# Redesigning an antibody interface, one variant at a time

Target, 5-carboxymethyl-2-hydroxymuconate isomerase from Rhodobacterales: MPHATLSYSADLDIDAPALLQEIEEILNAHDPGAGPCKGRAYPAQEFLHTHVLIRISALSKPHRDAAFTAALLSDLEMRIKARLSQACYFTLAIDYSGPNYVTNRFTPEA

Starting antibody Fv, with heavy chain HC and light chain LC each numbered sequentially from its first residue: VH: EVQLLESGGRLVQPGGSLTLSCAASGFTLNNGIMSWLRQAPGKGLEWVSGINLSNGVTYYAASVKGRFTISRDNSKNTLYLQMNSLTADDTAVYYCAKGGVSPKSVYGFAYWGQGTLVTVSS VL: DIQMTQSPSTLSASVGDRVNITCRASQSIVSWLAWYQQKPGKAPKFLMYKADKLQTGVPSRFSGSGSGTEFTLTISSLQPDDFATYYCQHAVVPYTTFGQGTKVEIK

A model of the two together, with the target as the first chain:
């Protein structure tokens, strides 16, 4: 289901696990059926400009229309920025996947 | 210090129009979400409208959509609510409100104005 | 829209009593719940955030609990300053809504 990628310049002091957990909580508050949001963080040791780039991917679904997406982006922007203590360039994007994917919870056989 | 001051509430006839203002000080209208809320006499709080100050996207409760317009003027540091086609159900004290800027205060409305009374009566 | 339902609507209590106010959301809001206190003629005061965290300056006799759809505000020993109306709010922005309120009045 959803994934979150947190990319940022290493001069930013970010509690990445806490921020990724909050992103999941916000997503599930807007869309209880979204399920777990798998997150990862990439501090960039070599960078140009102090910045954060957050990309969230999710499946395209009828209820995830423009109005839903705008509301979710507004909530995410506000709460993510409240956790940033340093000035930076800020980019937050939601991408919806087309039909060419496989997603599931994989469990190896015992 | 963050301060919000509403003005413009008055008596209006049904079908009339009115603009409310919210003068902001202690911050600029360039980030976060600001909202209008209302409280009818003896009733509870109702969220009315909000605006994302970063990109100008606006949001409305179903009860006011199509009749009310939220806007802002950054040069005057002022939030507005234009209200059209007013009915008796719109009679209320109107508040502007803002969440805080810290992790402790962003999860609710930390700052409120004093309110301005709008009465819709024939 | 997420609907918030408070109970009771009115509660009569004496100074020193333990008071519980409940709030139910029509869908899970995880922990995105705020509590407000309002006295007549005044704007609401931000009391608690994220279900169980006190805002700065709020007395420790106030506490909150819950997650998902059911939440409780507790006043452990009611004081004269606590007679007011209390509102819950889901803080899932921008489309936030409030419960109808619970009036706590003197017995």
């Amino acid at each position: 289901m959803p994934h979150a990628t947190l990319s940022y310049s290493a001069d930013l002091d970010i509690d990445a696990p806490a921020l990724l957990q909050e992103i999941e909580e916000i997503l599930n508050a807007h869309d209880p059926g979204a399920g777990p949001c798998k997150g990862r963080a990439y501090p960039a040791q070599e960078f140009l400009h102090t910045h954060v780039l957050i990309r969230i991917s999710a499946l395209s679904k009828p209820h995830r229309d423009a109005a839903f997406t705008a509301a979710l982006l507004s909530d995410l922007e506000m709460r993510i920025k409240a956790r940033l203590s340093q000035a930076c360039y800020f980019t937050l994007a939601i991408d919806y996947s087309g039909p060419n994917y496989v997603t599931n919870r994989f469990t190896p056989e015992a | 210090e963050v301060q919000l001051l509403e003005s413009g509430g008055r008596l209006v006839q049904p079908g009339g129009s009115l603009t409310l203002s919210c003068a902001a000080s202690g911050f600029t209208l360039n980030n976060g979400i600001m909202s209008w809320l209302r409280q009818a006499p003896g009733k509870g709080l109702e969220w009315v409208s909000g605006i994302n100050l970063s990109n100008g996207v606006t949001y409305y409760a179903a009860s006011v959509k199509g009749r009310f317009t939220i806007s802002r003027d950054n040069s005057k540091n002022t939030l507005y609510l234009q209200m059209n086609s007013l009915t008796a159900d719109d009679t209320a004290v109107y508040y502007c409100a803002k969440g805080g800027v810290s992790p402790k205060s962003v999860y609710g409305f930390a700052y409120w104005g004093q309110g301005t009374l709008v009465t819709v009566s024939s | 829209d997420i609907q918030m339902t408070q109970s009771p609507s009115t509660l009569s209590a004496s100074v020193g009593d333990r008071v519980n106010i409940t709030c139910r959301a029509s869908q899970s809001i995880v922990s995105w719940l705020a509590w407000y206190q309002q006295k007549p003629g005044k704007a609401p005061k931000f009391l608690m955030y994220k279900a169980d965290k006190l805002q700065t300056g709020v007395p420790s006799r106030f506490s909150g609990s819950g997650s998902g759809t059911e939440f409780t505000l507790t006043i452990s020993s009611l004081q004269p300053d606590d007679f007011a109306t209390y509102y819950c709010q889901h803080a899932v922005v921008p489309y936030t809504t409030f419960g109808q309120g619970t009036k706590v009045e003197i017995k």

Every structure and every binding outcome below is computed; no laboratory affinity measurement supports any of them.

## HC Y59L

Does HC Y59L strengthen the predicted binding of the antibody to the target? HC Tyr59 sits in CDR-H2. In the starting model its side chain hydrogen-bonds to target Ser74 and to the backbone of target Ala70, and it rests against target Ala70 and Ala71.

Result: No, predicted binding gets much weaker, and the starting sequence remains the parent. The model no longer places Leu59 with confidence. Leucine is nonpolar but has neither the aromatic ring nor the hydroxyl of tyrosine, so losing one or both probably hurts. This variant alone cannot say which.

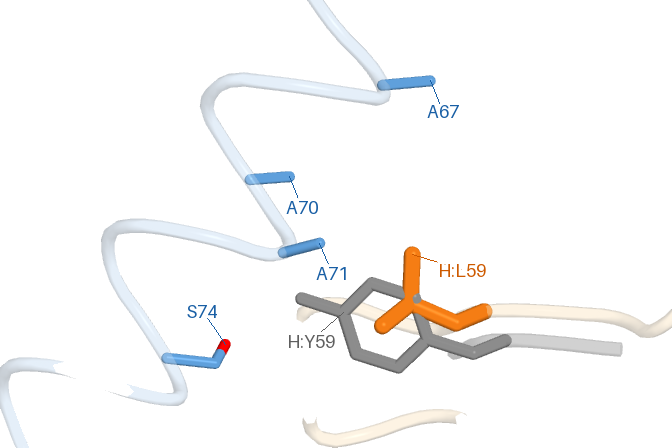
HC Y59L near target Ala67, Ala70, Ala71 and Ser74, with the old side chain in gray, the new one in orange and the target in blue. Dashes in these pictures mark polar contacts in a single prediction; the text counts only contacts that most of the models share.

## HC S54H / LC W32H

I only have budget for variants that improve predicted binding. Does HC S54H / LC W32H qualify? HC Ser54, in CDR-H2, hydrogen-bonds to target Glu77. LC Trp32, in CDR-L1, is a broad contact: it lies against target Glu22, Glu25, Ile26, Ala29 and Arg79, and hydrogen-bonds to the backbone of Glu25.

Result: It doesn't; binding is predicted to go down sharply, and the parent sequence stands. Neither histidine gets a confident placement. Histidine is smaller and more polar than tryptophan, which may suit the nonpolar Ile26 and Ala29 poorly, but the two replacements came together and the blame cannot be divided.

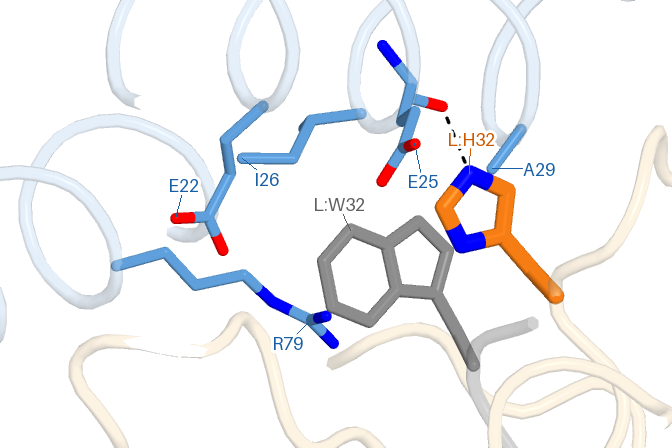
LC W32H near target Glu22, Glu25, Ile26, Ala29 and Arg79.

## HC S102T

Would you be so kind as to tell me whether the HC S102T variant is predicted to bind the target more tightly or more loosely than the parent sequence? HC Ser102 is in CDR-H3, at the edge of the interface, with only a slight contact to target Ala82.

Result: More tightly than the parent, by prediction, so Thr102 is carried forward. Its own contact with Ala82 stays just as slight. The visible gains are at its neighbors: the backbone of HC Val106 now hydrogen-bonds to target Arg79, and HC Tyr107 to target Arg83. Threonine's extra methyl group may steady the loop, though the contacts do not prove it.

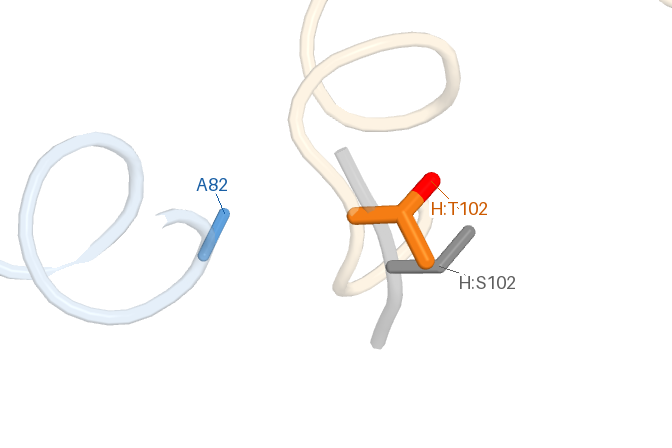
HC S102T near target Ala82.

## HC P103Q / HC Y107R

Does HC P103Q / HC Y107R strengthen the predicted binding? Both positions are in CDR-H3. HC Pro103 rests against target Ala82 and Arg83. HC Tyr107 hydrogen-bonds to target Glu22 and Arg83 and lies against Glu22 and Arg79.

Result: No, the computed binding is far weaker, and the parent keeps Pro103 and Tyr107. Neither new side chain is placed with confidence. Arginine could in principle pair with Glu22, but it also brings positive charge toward target Arg79 and Arg83, a likely source of repulsion. How much the glutamine contributes is unclear from this pair.

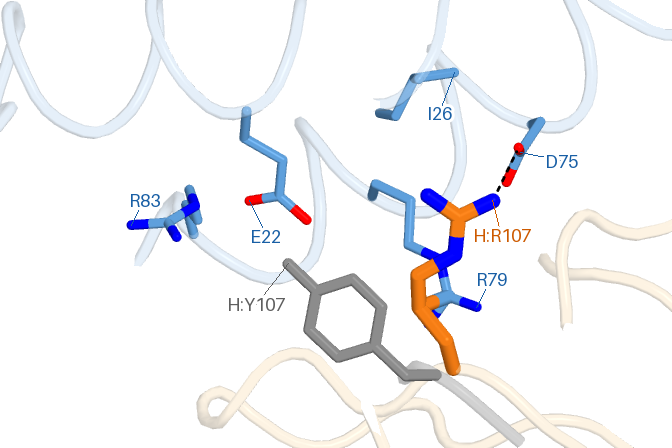
HC Y107R near target Glu22, Ile26, Asp75, Arg79 and Arg83.

## HC G32Y

I can only pay for variants that improve predicted binding. Does HC G32Y make the cut? HC Gly32 is in CDR-H1 and has no steady contact with the target. The replacement puts a large aromatic side chain where there was none.

Result: It doesn't; binding is predicted to go down, and Gly32 stays. Tyr32 makes no steady contact either, so the contacts do not explain the loss. One possibility is that the loop tolerates bulk poorly at this position.

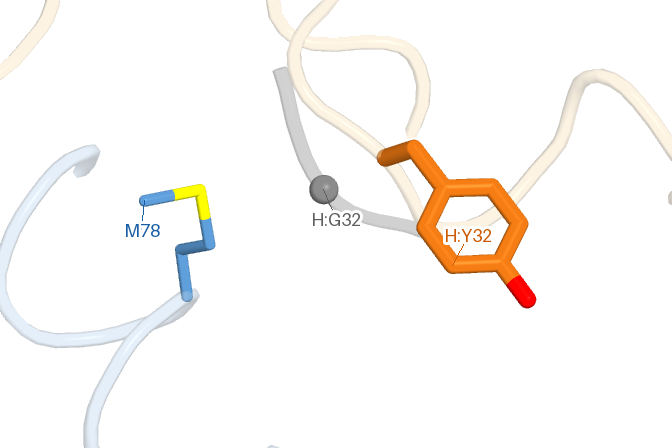
HC G32Y near target Met78.

## HC S54K

Could you kindly tell me whether the HC S54K variant is predicted to bind more tightly or more loosely than the parent sequence? HC Ser54 again offers its hydrogen bond to target Glu77. Lysine is much longer and carries a positive charge, opposite to that of Glu77.

Result: Much more loosely, according to the prediction, so Ser54 stays. The model finds no dependable position for Lys54. An opposite charge nearby is evidently not enough here; lysine's greater length, in a spot that accommodates a small serine, is a plausible reason.

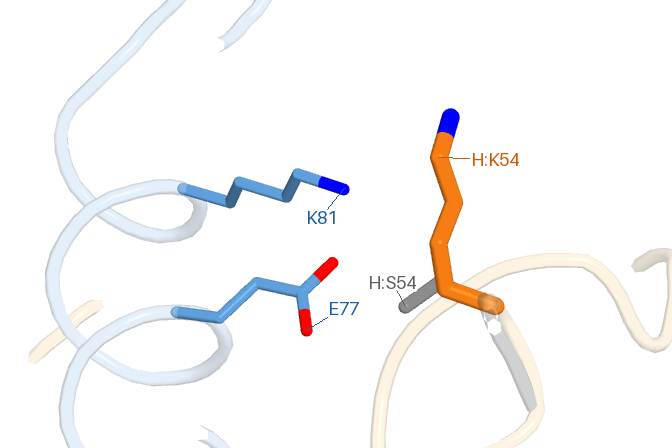
HC S54K laid onto the earlier design's pose, near target Glu77 and Lys81.

## HC Y107M / LC V92T

Does HC Y107M / LC V92T improve predicted binding to the target? HC Tyr107 holds the contacts with target Glu22, Arg79 and Arg83 described above. LC Val92, in CDR-L3, makes nonpolar contact with target His30.

Result: No, binding is expected to be far weaker, and the parent sequence is unchanged. Both new residues lack a confident placement. Methionine has no ring and no hydroxyl, so it cannot replace tyrosine's hydrogen bonds, while threonine makes position 92 more polar. Either change could matter, and this variant does not separate them.

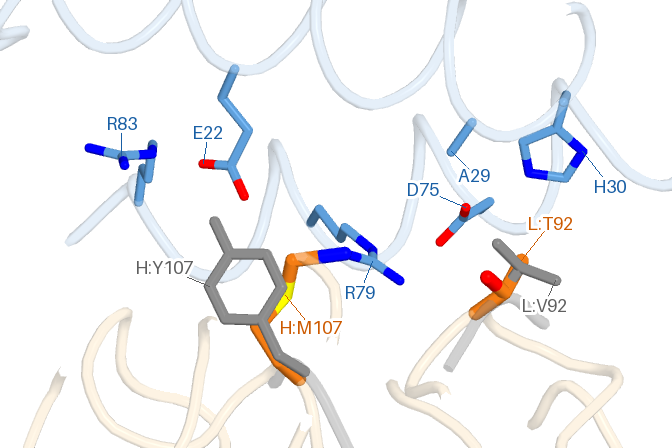
HC Y107M / LC V92T near target Glu22, Ala29, His30, Asp75, Arg79 and Arg83.

## HC V106M / LC V93A

If only variants with better predicted binding are worth funding, does HC V106M / LC V93A qualify? HC Val106, in CDR-H3, rests against target Met78, Arg79 and Ala82, and its backbone hydrogen-bonds to Arg79. LC Val93, in CDR-L3, touches target Asp75 and Met78, and its backbone hydrogen-bonds to Asp75.

Result: It doesn't; predicted binding falls steeply, and both valines are kept. Neither replacement is modelled with confidence. One side chain grows longer and the other shrinks, so a poorer fit around Met78 is a reasonable guess, with the share of each unknown.

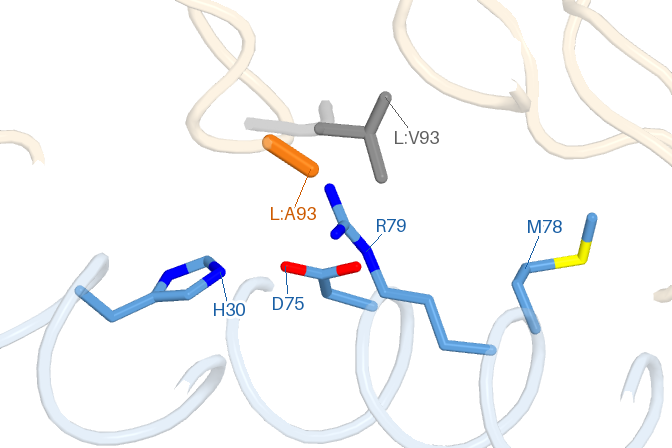
LC V93A near target His30, Asp75, Met78 and Arg79.

## HC I33L / HC V101P

By prediction, is the HC I33L / HC V101P variant a tighter or a looser binder than the parent sequence? HC Ile33, in CDR-H1, sits against target Ser74. HC Val101, in CDR-H3, has a slight contact with target Ala82.

Result: Looser by a wide margin, in the model's estimate, so the parent carries on. Neither new residue is placed with confidence. Proline restricts the backbone and could disturb CDR-H3, while leucine branches differently from isoleucine at equal size. The pair leaves open which matters.

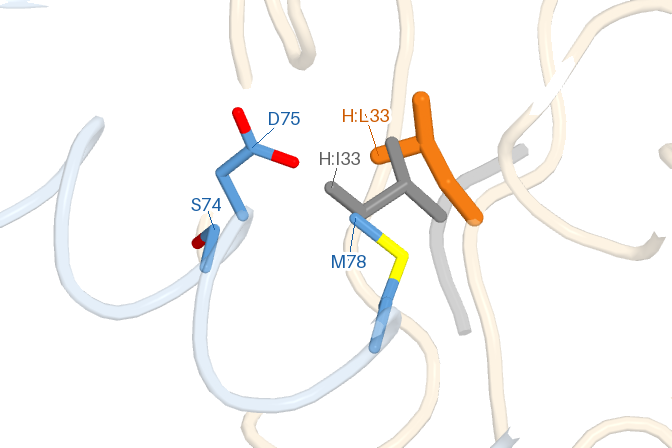
HC I33L near target Ser74, Asp75 and Met78.

## HC Y107R

Does HC Y107R on its own strengthen predicted binding? This is the arginine seen earlier beside P103Q, now with HC Pro103 intact. HC Tyr107 still hydrogen-bonds to target Glu22 and Arg83 and lies against Glu22 and Arg79.

Result: No, predicted binding again becomes far weaker, and Tyr107 stays. Arg107 has no confident placement. In the model, then, the arginine is damaging without any help from the glutamine. Loss of the aromatic ring, together with positive charge close to target arginines, is the likely cause.

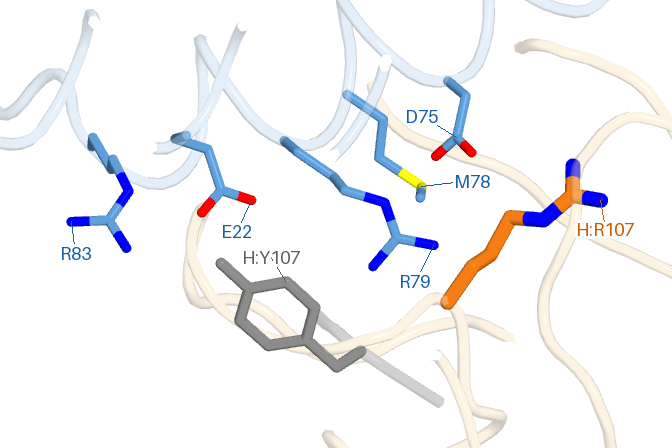
HC Y107R laid onto the earlier design's pose, near target Glu22, Asp75, Met78, Arg79 and Arg83.

## LC V93I

My budget covers predicted improvements only. Does LC V93I earn a place? LC Val93 touches target Asp75 and Met78 and hydrogen-bonds to Asp75 through its backbone.

Result: It doesn't; binding is predicted to be flat, and the parent keeps Val93. Ile93 reproduces the same contacts. Isoleucine is simply a slightly larger nonpolar side chain, and the hydrogen bond comes from the backbone, which fits the absence of change.

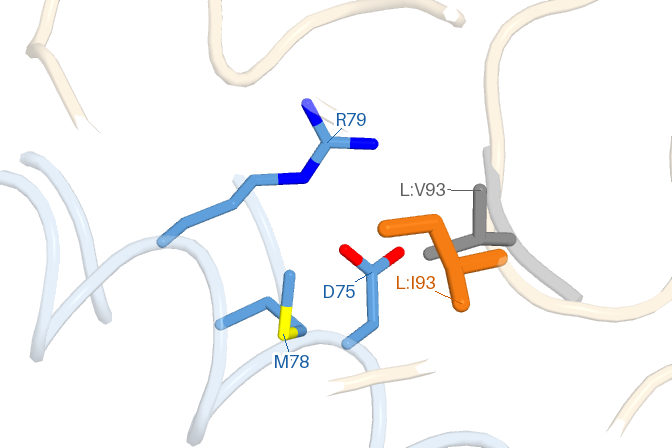
LC V93I near target Asp75, Met78 and Arg79.

## HC I33L / HC T102I

May I ask whether the HC I33L / HC T102I variant is predicted to bind more tightly or more loosely than the parent sequence? HC Ile33 sits against target Ser74, and HC Thr102 grazes target Ala82.

Result: Far more loosely, by prediction, and the parent stands. Neither residue is confidently placed. I33L has now appeared in two variants with strongly weakened predicted binding, each time with a different partner, so it is under suspicion but not isolated. Isoleucine at 102 also swaps a polar side chain for a nonpolar one.

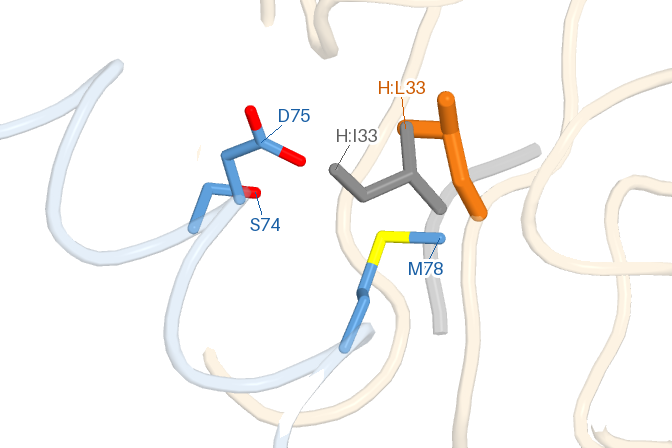
HC I33L near target Ser74, Asp75 and Met78.

## HC Y59T

Does HC Y59T strengthen the predicted binding? HC Tyr59 still rests against target Ala70 and Ala71 and hydrogen-bonds to Ser74 and the backbone of Ala70. Threonine keeps a hydroxyl but gives up the ring.

Result: No, the predicted binding is much weaker, and Tyr59 remains. Thr59 is not placed with confidence. Leucine failed here without a hydroxyl and threonine fails with one; what both lack is the aromatic ring, which makes the ring the likelier requirement.

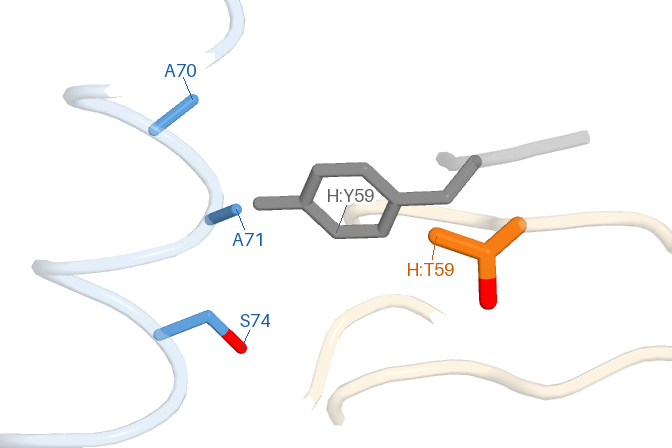
HC Y59T near target Ala70, Ala71 and Ser74.

## HC Y59F

Only variants with better predicted binding are affordable. Is HC Y59F one of them? Phenylalanine keeps the ring of HC Tyr59 and drops the hydroxyl, and with it the side chain's hydrogen bonds to target Ser74 and the Ala70 backbone.

Result: It qualifies; predicted binding goes up, and Phe59 joins the parent sequence. It rests against Ala70, Ala71 and Ser74. The hydroxyl appears dispensable, probably because a nonpolar ring suits the alanine surface well enough to make up for the lost hydrogen bonds.

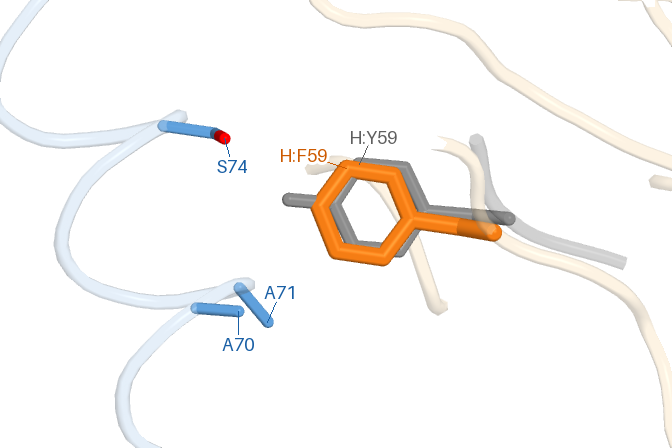
HC Y59F near target Ala70, Ala71 and Ser74.

## HC V101Y / HC T102S

How does the HC V101Y / HC T102S variant compare with the parent sequence in predicted binding: tighter or looser? Both residues lie in CDR-H3 and barely reach target Ala82. The second replacement restores the serine of the starting design.

Result: Looser, the prediction says, so Val101 and Thr102 stay. Tyr101 and Ser102 make the same slight contact with Ala82 as before, so the contacts do not explain the loss. Undoing the earlier S102T change may account for part of it, but the tyrosine cannot be excluded.

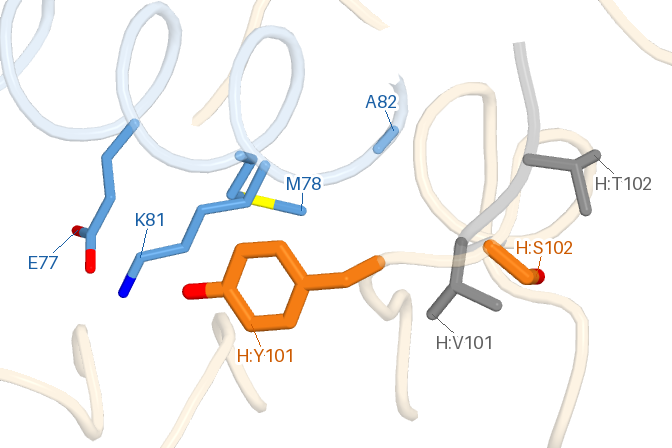
HC V101Y / HC T102S near target Glu77, Met78, Lys81 and Ala82.

## HC V101T / LC W32Y

Does HC V101T / LC W32Y strengthen the predicted binding? HC Val101 only grazes target Ala82. LC Trp32 lies against target Glu25, Ile26, Ala29 and Arg79 and hydrogen-bonds to the backbone of Glu25.

Result: Yes, binding is predicted to be stronger, and both replacements are carried forward. Thr101 still only grazes Ala82. Tyr32 keeps the contacts with Glu25, Ile26, Ala29 and Arg79 and now hydrogen-bonds to Glu22. Nearby, LC Val30 gains contacts with Glu25, Asn28 and Ala29. There are costs: the HC Val106 backbone loses its hydrogen bond to Arg79, and LC Lys50 loses its salt bridge with Glu22. Tyrosine, aromatic yet able to hydrogen-bond, plausibly suits this mixed surface, but the pair does not isolate its effect.

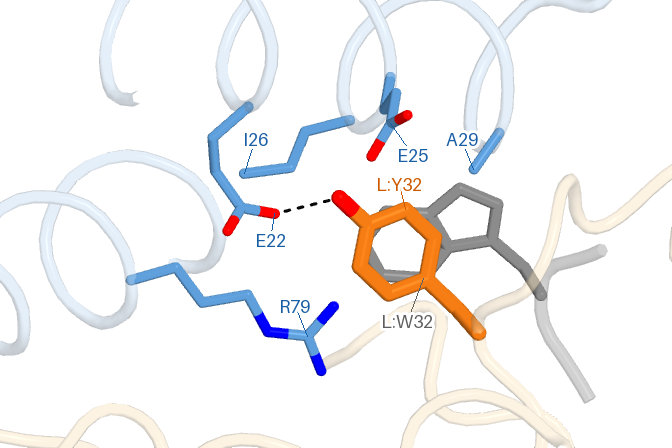
LC W32Y near target Glu22, Glu25, Ile26, Ala29 and Arg79.

## The final design

The best design carries HC Y59F, HC V101T, HC S102T and LC W32Y, and its predicted binding is far better than that of the starting antibody.

Final antibody Fv: VH: EVQLLESGGRLVQPGGSLTLSCAASGFTLNNGIMSWLRQAPGKGLEWVSGINLSNGVTFYAASVKGRFTISRDNSKNTLYLQMNSLTADDTAVYYCAKGGTTPKSVYGFAYWGQGTLVTVSS VL: DIQMTQSPSTLSASVGDRVNITCRASQSIVSYLAWYQQKPGKAPKFLMYKADKLQTGVPSRFSGSGSGTEFTLTISSLQPDDFATYYCQHAVVPYTTFGQGTKVEIK

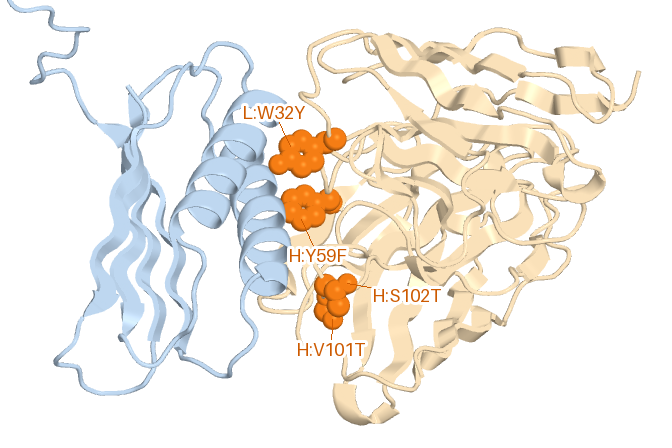
The whole final complex, with the target in pale blue, the antibody in pale orange and the side chains that differ from the start as orange spheres.

## What this target wants from a binder

The modelled site is mostly helical, with small nonpolar patches set among charged residues. Against the patch at target Ala70 and Ala71, the predictions favor an aromatic ring at HC 59: phenylalanine does better than tyrosine, while leucine and threonine fare far worse.

Near target Glu22 and Arg79, they favor keeping tyrosine at HC 107. Arginine alone is strongly unfavorable there, and methionine failed in a paired variant. At LC 32, facing target Glu22, Glu25, Ile26 and Ala29, an aromatic side chain that can also hydrogen-bond looks best; tyrosine arrived in an improved pair and histidine in a failed one, so that lesson is tentative.

Small side chains have their place too. HC Ser54 meets target Glu77, and lysine is a poor substitute in the predictions despite its opposite charge. Around target Met78, LC 93 accepts valine or isoleucine equally; alanine there is doubtful, as is methionine at HC 106, since they were tried only together. HC Ile33 is best left alone until leucine is tested by itself.

At the edge of CDR-H3, threonine at HC 102 is favored over serine even though it hardly touches the target. Finally, the predictions advise against adding bulk at HC Gly32, and against assuming that an opposite charge nearby will pay for a side chain that does not fit.